Target, the esterase HI_1161 from Flavobacteriales: MNEQDILQKFNEMSKNTLLETLDIEFTAVGEDFLSGKMPVTPKVHQPFGLLHGGASIVLAETLGSTLSNIILHSDDFVAVGQHVDANHLRPKKEGTIFGHATVVKQGRTSHLIKIEIKDENDKLICYTHLTNAIISKKHV

Starting binder, a 118-residue nanobody: QWQLVESGGGLVQAGGSLRLSCTASGFKGRIFRYGWYRQTAGNEREWVAFIFLNGTMDYADSVKGRFTISRDNAKNTVYLQMNSLKPEDTAVYYCAAYIAKDFTETHWGQGTPVTVSS

The predicted pose of the binder on its target:
Amino acid sequence: MNEQDILQKFNEMSKNTLLETLDIEFTAVGEDFLSGKMPVTPKVHQPFGLLHGGASIVLAETLGSTLSNIILHSDDFVAVGQHVDANHLRPKKEGTIFGHATVVKQGRTSHLIKIEIKDENDKLICYTHLTNAIISKKHV
Amino acid sequence: QWQLVESGGGLVQAGGSLRLSCTASGFKGRIFRYGWYRQTAGNEREWVAFIFLNGTMDYADSVKGRFTISRDNAKNTVYLQMNSLKPEDTAVYYCAAYIAKDFTETHWGQGTPVTVSS
Repeated sequence: MNEQDILQKFNEMSKNTLLETLDIEFTAVGEDFLSGKMPVTPKVHQPFGLLHGGASIVLAETLGSTLSNIILHSDDFVAVGQHVDANHLRPKKEGTIFGHATVVKQGRTSHLIKIEIKDENDKLICYTHLTNAIISKKHV
Repeated sequence: QWQLVESGGGLVQAGGSLRLSCTASGFKGRIFRYGWYRQTAGNEREWVAFIFLNGTMDYADSVKGRFTISRDNAKNTVYLQMNSLKPEDTAVYYCAAYIAKDFTETHWGQGTPVTVSS
């Protein structure tokens, strides 16, 4: 299955989920990375009309967890979110944010993923790390 | 050792069309996104369009409906078809490439000037 087919599959799987609600789209995938985007419209604003930091975290966790399960590629194990940290570095009112997740460490029992979120002009909006625990599907 | 080489700029009358090309070579990583930017004297570069690996395209509001970004992966080339050109589109146009391992650094071409006369 090539990269285009992988992206099409994951974007189809986003229907009727939070990803569709926020209009999150996966845009690129490779051996150790996954990219996506999310429009910044009123549905993701905080009360003062700027991008909600929590919405950025949804994009980051989506990319990080999806990437972790892609690289795990297991019938018996699944990657599940355990810890996320985030630094919100720049406001955004409109337009689009672009996230890029890369593998920092792929261990047997955990993955560490870095997710960087930027605007159209490469200004860093949010910087995140996600730790995923690798657990048996028998216990899920 | 990497290069981004733009071409296709020039002088055109308002309402006309131009097609810009940008060929990538010598990159040691996978390019996951190409972009076009433009710059007028005394101003910062302005984002114009992106194209991603999955073919998704995004455009600045000022060019929607008039400009089309596309790519030919076999040739490592990205294009910007510019239709219904306006004097306000006069700028130096820059190609940008984004490498999977280094999302923090944008790789820029040298630019190709476009002048739209009234």

The site lay mainly on the target's strands, where T27, A28, F33, F98 and H100 offered a packing surface bordered by acidic E3, E25, E116, E120 and D122 and basic K37 and K118. The starting nanobody engaged it with all three CDRs and framework residues Y37 and W47. Numbering is sequential along each chain and follows no antibody scheme. All structures and outcomes were predicted rather than measured, and real binding may differ.

## Variant 1

D58E/T104S was computed to be favorable and became the current lead. In CDR2, the longer E58 kept the salt bridge to target K37 and also reached target F98. In CDR3, S104 only grazed the target, as threonine had. The extra reach may have outweighed the loss of a salt bridge between binder R33 and target D122, although neither replacement was tested alone.

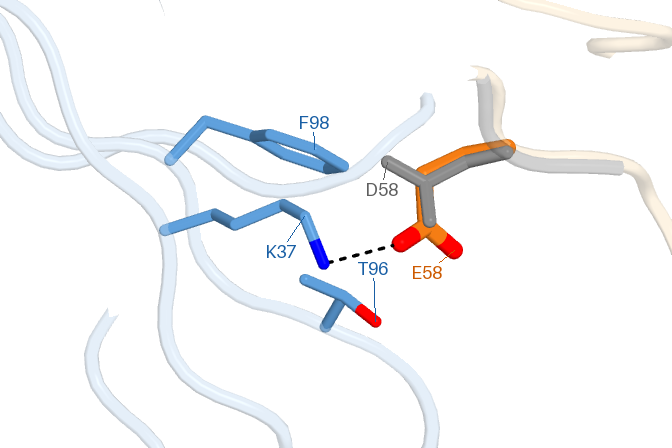
D58E beside target K37, T96 and F98, with the old side chain gray, the new one orange and target residues blue. Only one of the repeated predictions is pictured each time, with dashes for its possible hydrogen bonds; a bond that most other predictions lack is treated as absent in the text.

## Variant 2

The CDR2 pair F52I/L53W was computed to be strongly unfavorable and was discarded. F52 had rested against target T27 and F98, and L53 against target A28. The variant could not be placed reliably, so lost aromatic packing and crowding by tryptophan remained only possible explanations.

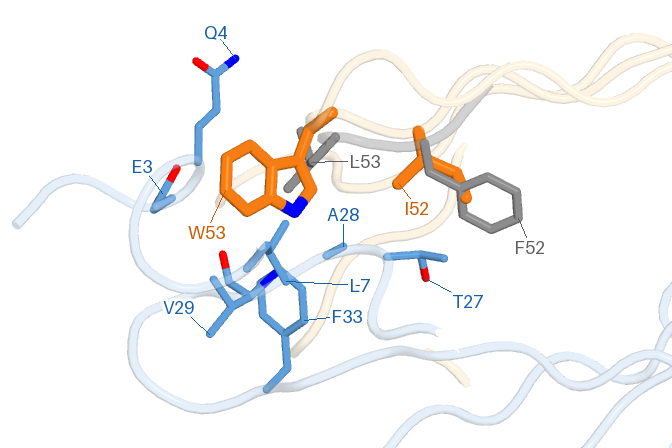
F52I/L53W near target Q4, T27, A28 and F33.

## Variant 3

R33E/N54S/Y98R came out about neutral, leaving the current lead unchanged. In CDR1, E33 made no lasting contact. In CDR2, the shorter S54 held target T27 but lost asparagine's hydrogen bonds to E25 and F26. In CDR3, R98 replaced packing against target D122 with a salt bridge, while approaching the like-charged target K118. Gains and losses may have canceled.

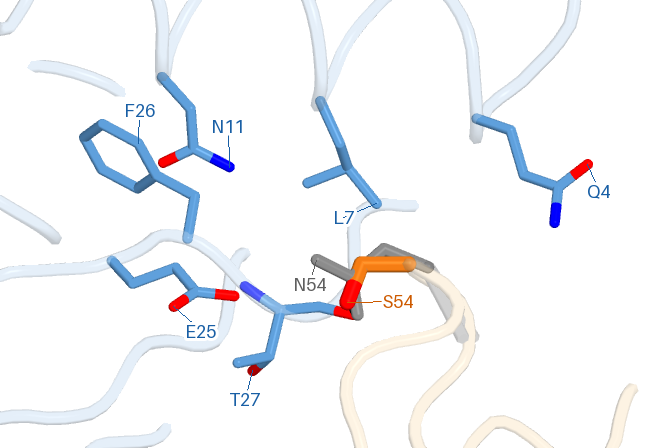
N54S with target L7, E25, F26 and T27.

## Variant 4

For F32L/F50H, the computed effect was highly unfavorable, and neither replacement was kept. F32 in CDR1 had nestled among target A28, F33, S35 and H100, while F50 in CDR2 lay against target F98 and E120. Disturbing both hydrophobic patches may have been too costly, but no dependable pose emerged to show this.

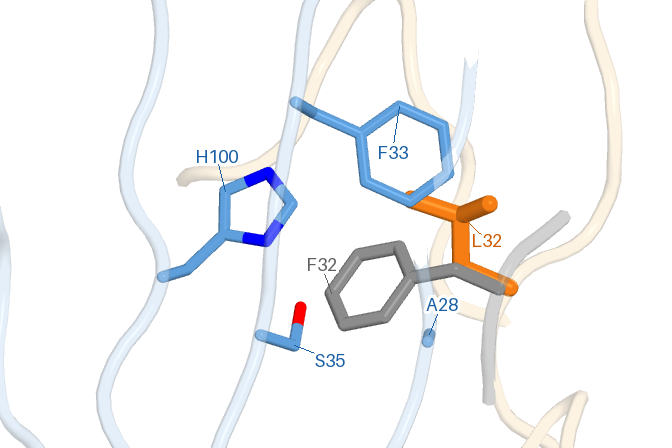
F32L near target A28, F33, S35 and H100, with the variant laid onto the earlier design's pose.

## Variant 5

L53Q/A100S was computed to be favorable and was carried forward. Q53 in CDR2 preserved leucine's contacts with target Q4 and A28 and added hydrogen bonds to target E3 and the V29 backbone. S100 in CDR3 met target F33 and H100 just as alanine had. An amide able to pair with nearby polar groups was therefore the likelier, though unproven, source of the gain.

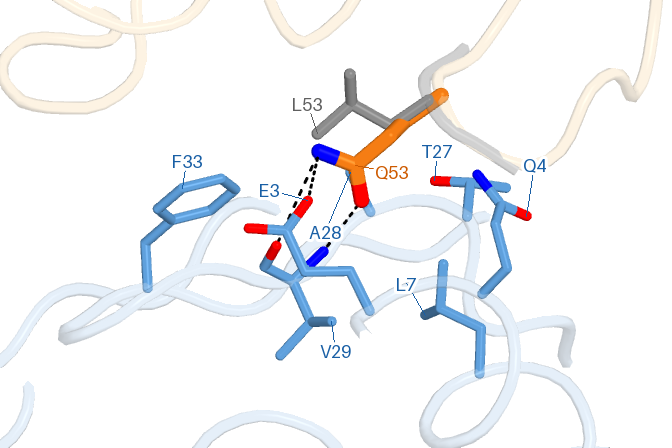
L53Q among target E3, Q4, A28 and V29.

## Variant 6

R33Y/K101Q was computed to be markedly unfavorable, so the current lead stood. In CDR1, R33 had leaned on target F98, whereas tyrosine only brushed the surface. In CDR3, Q101 gained a hydrogen bond to target D32, where lysine had had no stable partner. Binder F32 also lost touch with target S35. These modest changes did not explain so large a penalty.

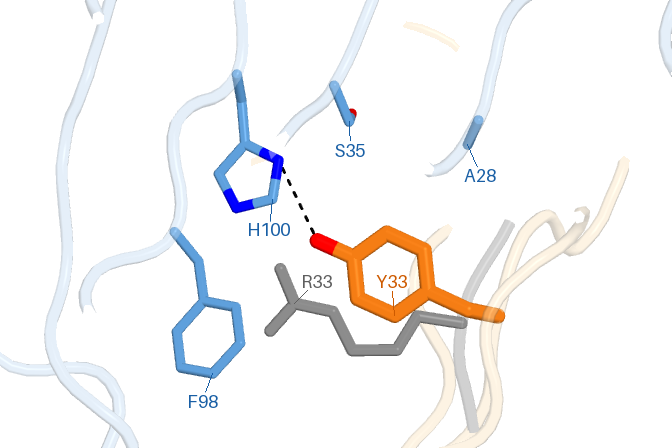
R33Y alongside target A28, S35, F98 and H100.

## Variant 7

The CDR2 replacements F50M/E58Q were computed to be unfavorable and were dropped. M50 still touched target F98 and E120. Q58 traded the salt bridge with target K37 for hydrogen bonds to K37 and T96. Either the missing charge or the exchange of a flat ring for a flexible chain could have accounted for the decline.

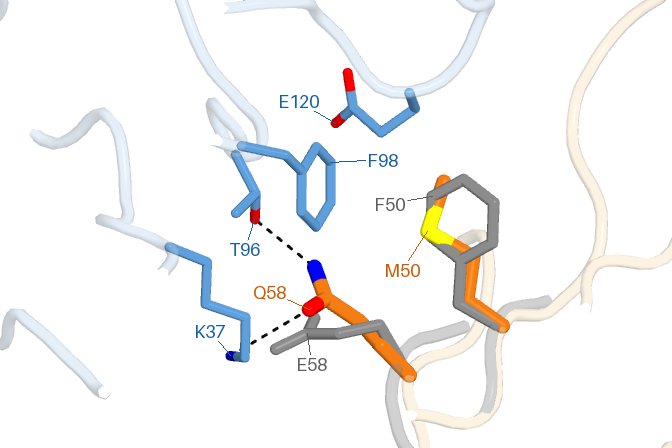
F50M/E58Q with target K37, T96, F98 and E120.

## Variant 8

With F32S/S100A, the computed outcome was unfavorable, and the current lead was retained. The small, polar S32 touched target F33 but no longer reached A28, S35 or H100. Returning binder position 100 to alanine left its contacts intact, which pointed to reduced hydrophobic packing in CDR1 as the more probable cause.

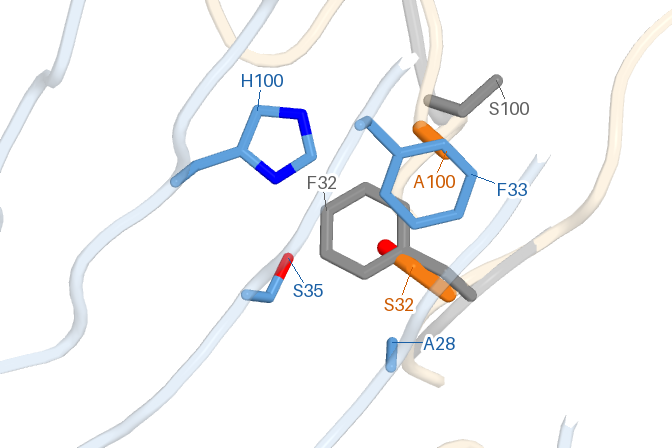
F32S/S100A beside target A28, F33, S35 and H100.

## Variant 9

F52I/S100Y/F103Q was computed to be strongly unfavorable and was not adopted. Binder F52 had covered target T27, K37 and F98, and F103 in CDR3 had covered target H100, E116 and K118. Both rings were removed while a bulky one replaced S100 beside target F33. Without a trustworthy pose, their contributions could not be separated.

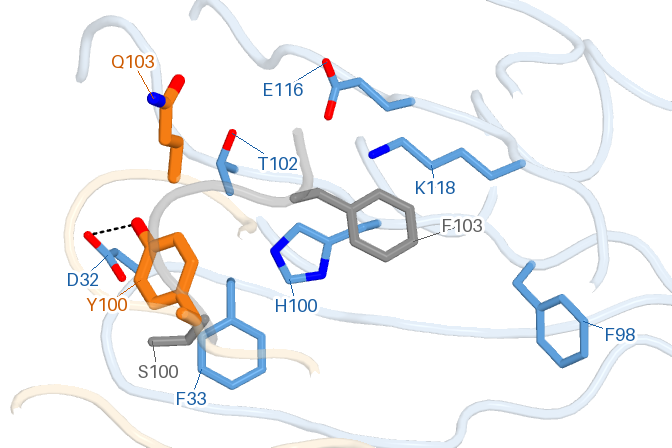
S100Y/F103Q near target F33, H100, E116 and K118.

## Variant 10

The computation rated F32I/N54D highly unfavorable, and the pair was set aside. I32 retained target A28 and F33 but lost S35 and H100. D54 gave up hydrogen bonds to target E25 and the F26 backbone and put a negative charge near E25, which also lost its hydrogen bond from binder T56. Repulsion at this acidic edge plausibly contributed.

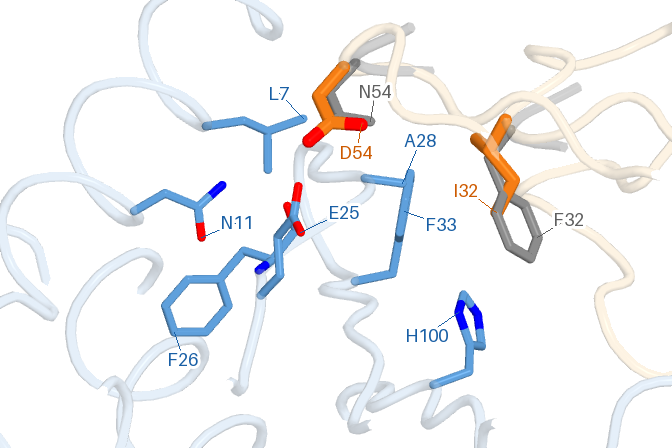
F32I/N54D with target E25, F26, A28 and F33.

## Variant 11

F50K/F52Y was computed to be severely unfavorable and went no further. The two CDR2 phenylalanines had both contacted target F98. A charge and a hydroxyl may have been hard to accommodate against that ring, despite the nearby target E120, but the variant's placement was too uncertain to tell.

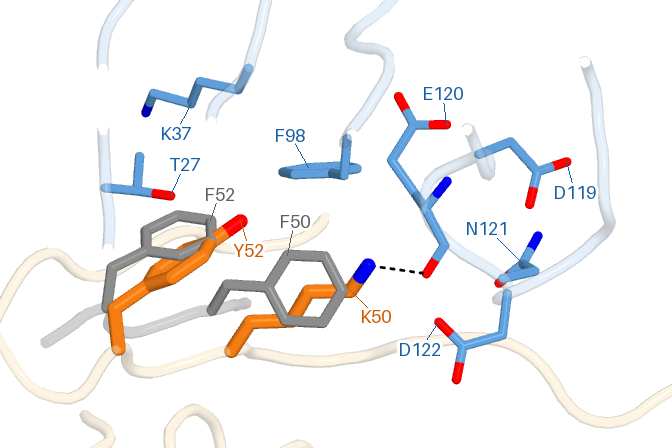
F50K/F52Y beside target T27, K37, F98 and E120.

## Variant 12

S100M/S104A was computed to be essentially neutral and was not carried forward. In CDR3, M100 spread over target V29, G30 and F33 but lost the backbone hydrogen bond to target H100, while A104 stayed peripheral. Binder R33 regained its salt bridge to target D122 and left target F98. The rearrangement appeared to be an even trade.

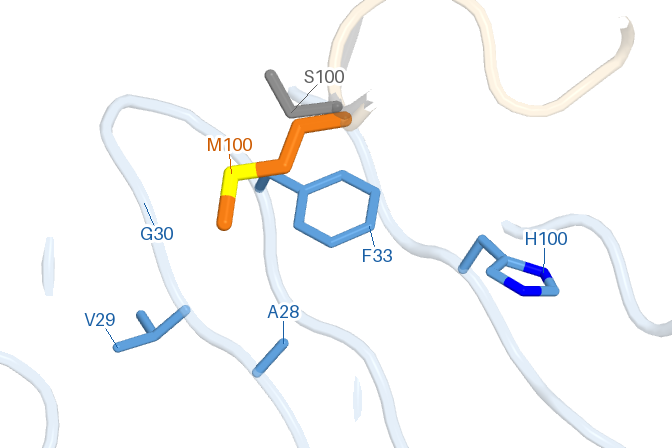
S100M near target V29, G30, F33 and H100.

## Variant 13

F32I/Y98R/T106L was computed to be favorable and became the current lead. Two CDR3 replacements converged on target D122: R98 formed a salt bridge in place of tyrosine's hydrogen bond and packing, and L106 supplied packing in place of threonine's hydrogen bond. Together they may have outweighed the closeness of R98 to target K118, although Y98R had brought no net gain in variant 3. I32 again touched only target A28 and F33, and its acceptance here suggested that N54D had been the main liability in variant 10.

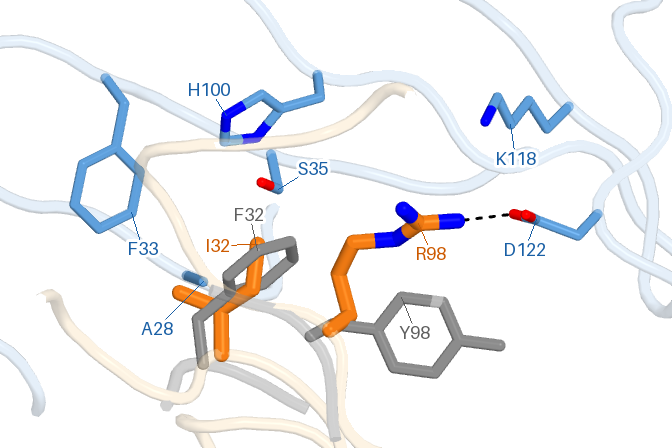
F32I/Y98R with target A28, F33, K118 and D122.

## Variant 14

For F50Y/E58Q/F103D, the computed result was strongly unfavorable, and the current lead remained. Y50 kept its packing and added a hydrogen bond to the target E120 backbone, but Q58 again forfeited the salt bridge to target K37. D103 lost phenylalanine's packing against target E116 and K118 and brought a like charge near E116. The two charge changes were the likeliest causes.

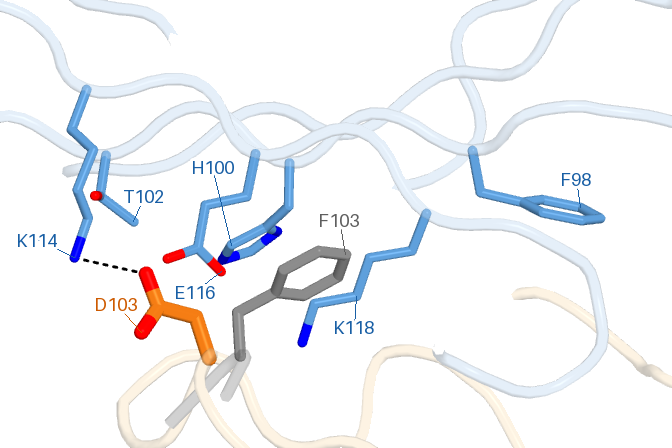
F103D among target H100, E116 and K118.

## Variant 15

I32Y/R98E/F103Y was computed to be markedly unfavorable and was discarded. Y32 touched the same residues as isoleucine. The charge reversal in binder E98 removed the salt bridge to target D122, and Y103 merely skimmed target H100, losing E116 and K118. This suggested that CDR3 had largely disengaged.

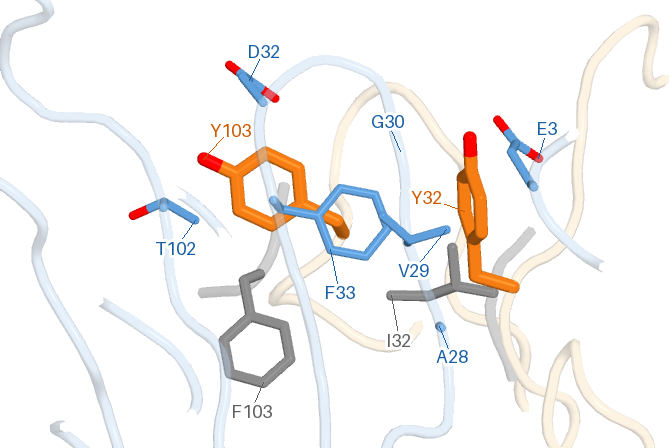
I32Y/F103Y near target A28, F33 and T102, with the old binder laid onto the new pose.

## Final design and target preferences

The best design was variant 13: QWQLVESGGGLVQAGGSLRLSCTASGFKGRIIRYGWYRQTAGNEREWVAFIFQNGTMEYADSVKGRFTISRDNAKNTVYLQMNSLKPEDTAVYYCAARISKDFSELHWGQGTPVTVSS

It carried F32I/L53Q/D58E/Y98R/A100S/T104S/T106L and was computed to be far more favorable than the start, with a confidently predicted interface.

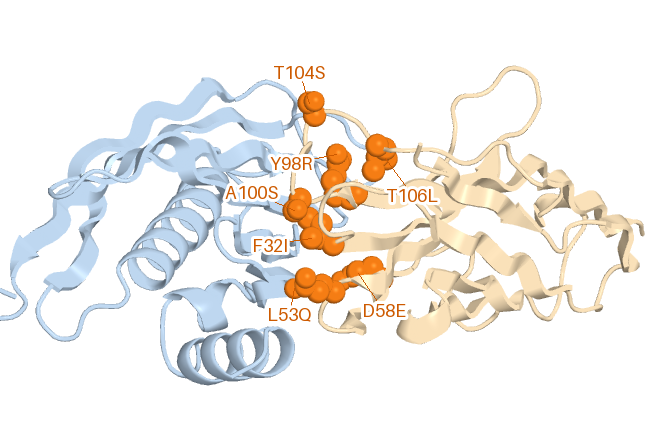
The final complex, with the target pale blue, the binder pale orange and side chains that differ from the start as orange spheres.

The predictions favored a hydrophobic center with matched polar groups around it. Binder F50 and F52 lay against target F98, and binder F103 against target H100, E116 and K118. Every variant altering one of these phenylalanines was unfavorable, although none altered one alone. Binder position 32 accepted phenylalanine or isoleucine against target A28 and F33, while positions 100 and 104 tolerated some variation.

At the rim, the predictions favored neutral amides at binder 53 and 54 for target E3, E25 and the nearby backbone, glutamate at binder 58 for target K37, and binder R98 with L106 for target D122. They argued against shrinking binder position 32 to serine, making the central phenylalanines polar, giving up the salt bridges made by E58 and R98, or placing acidic side chains beside target E25 and E116.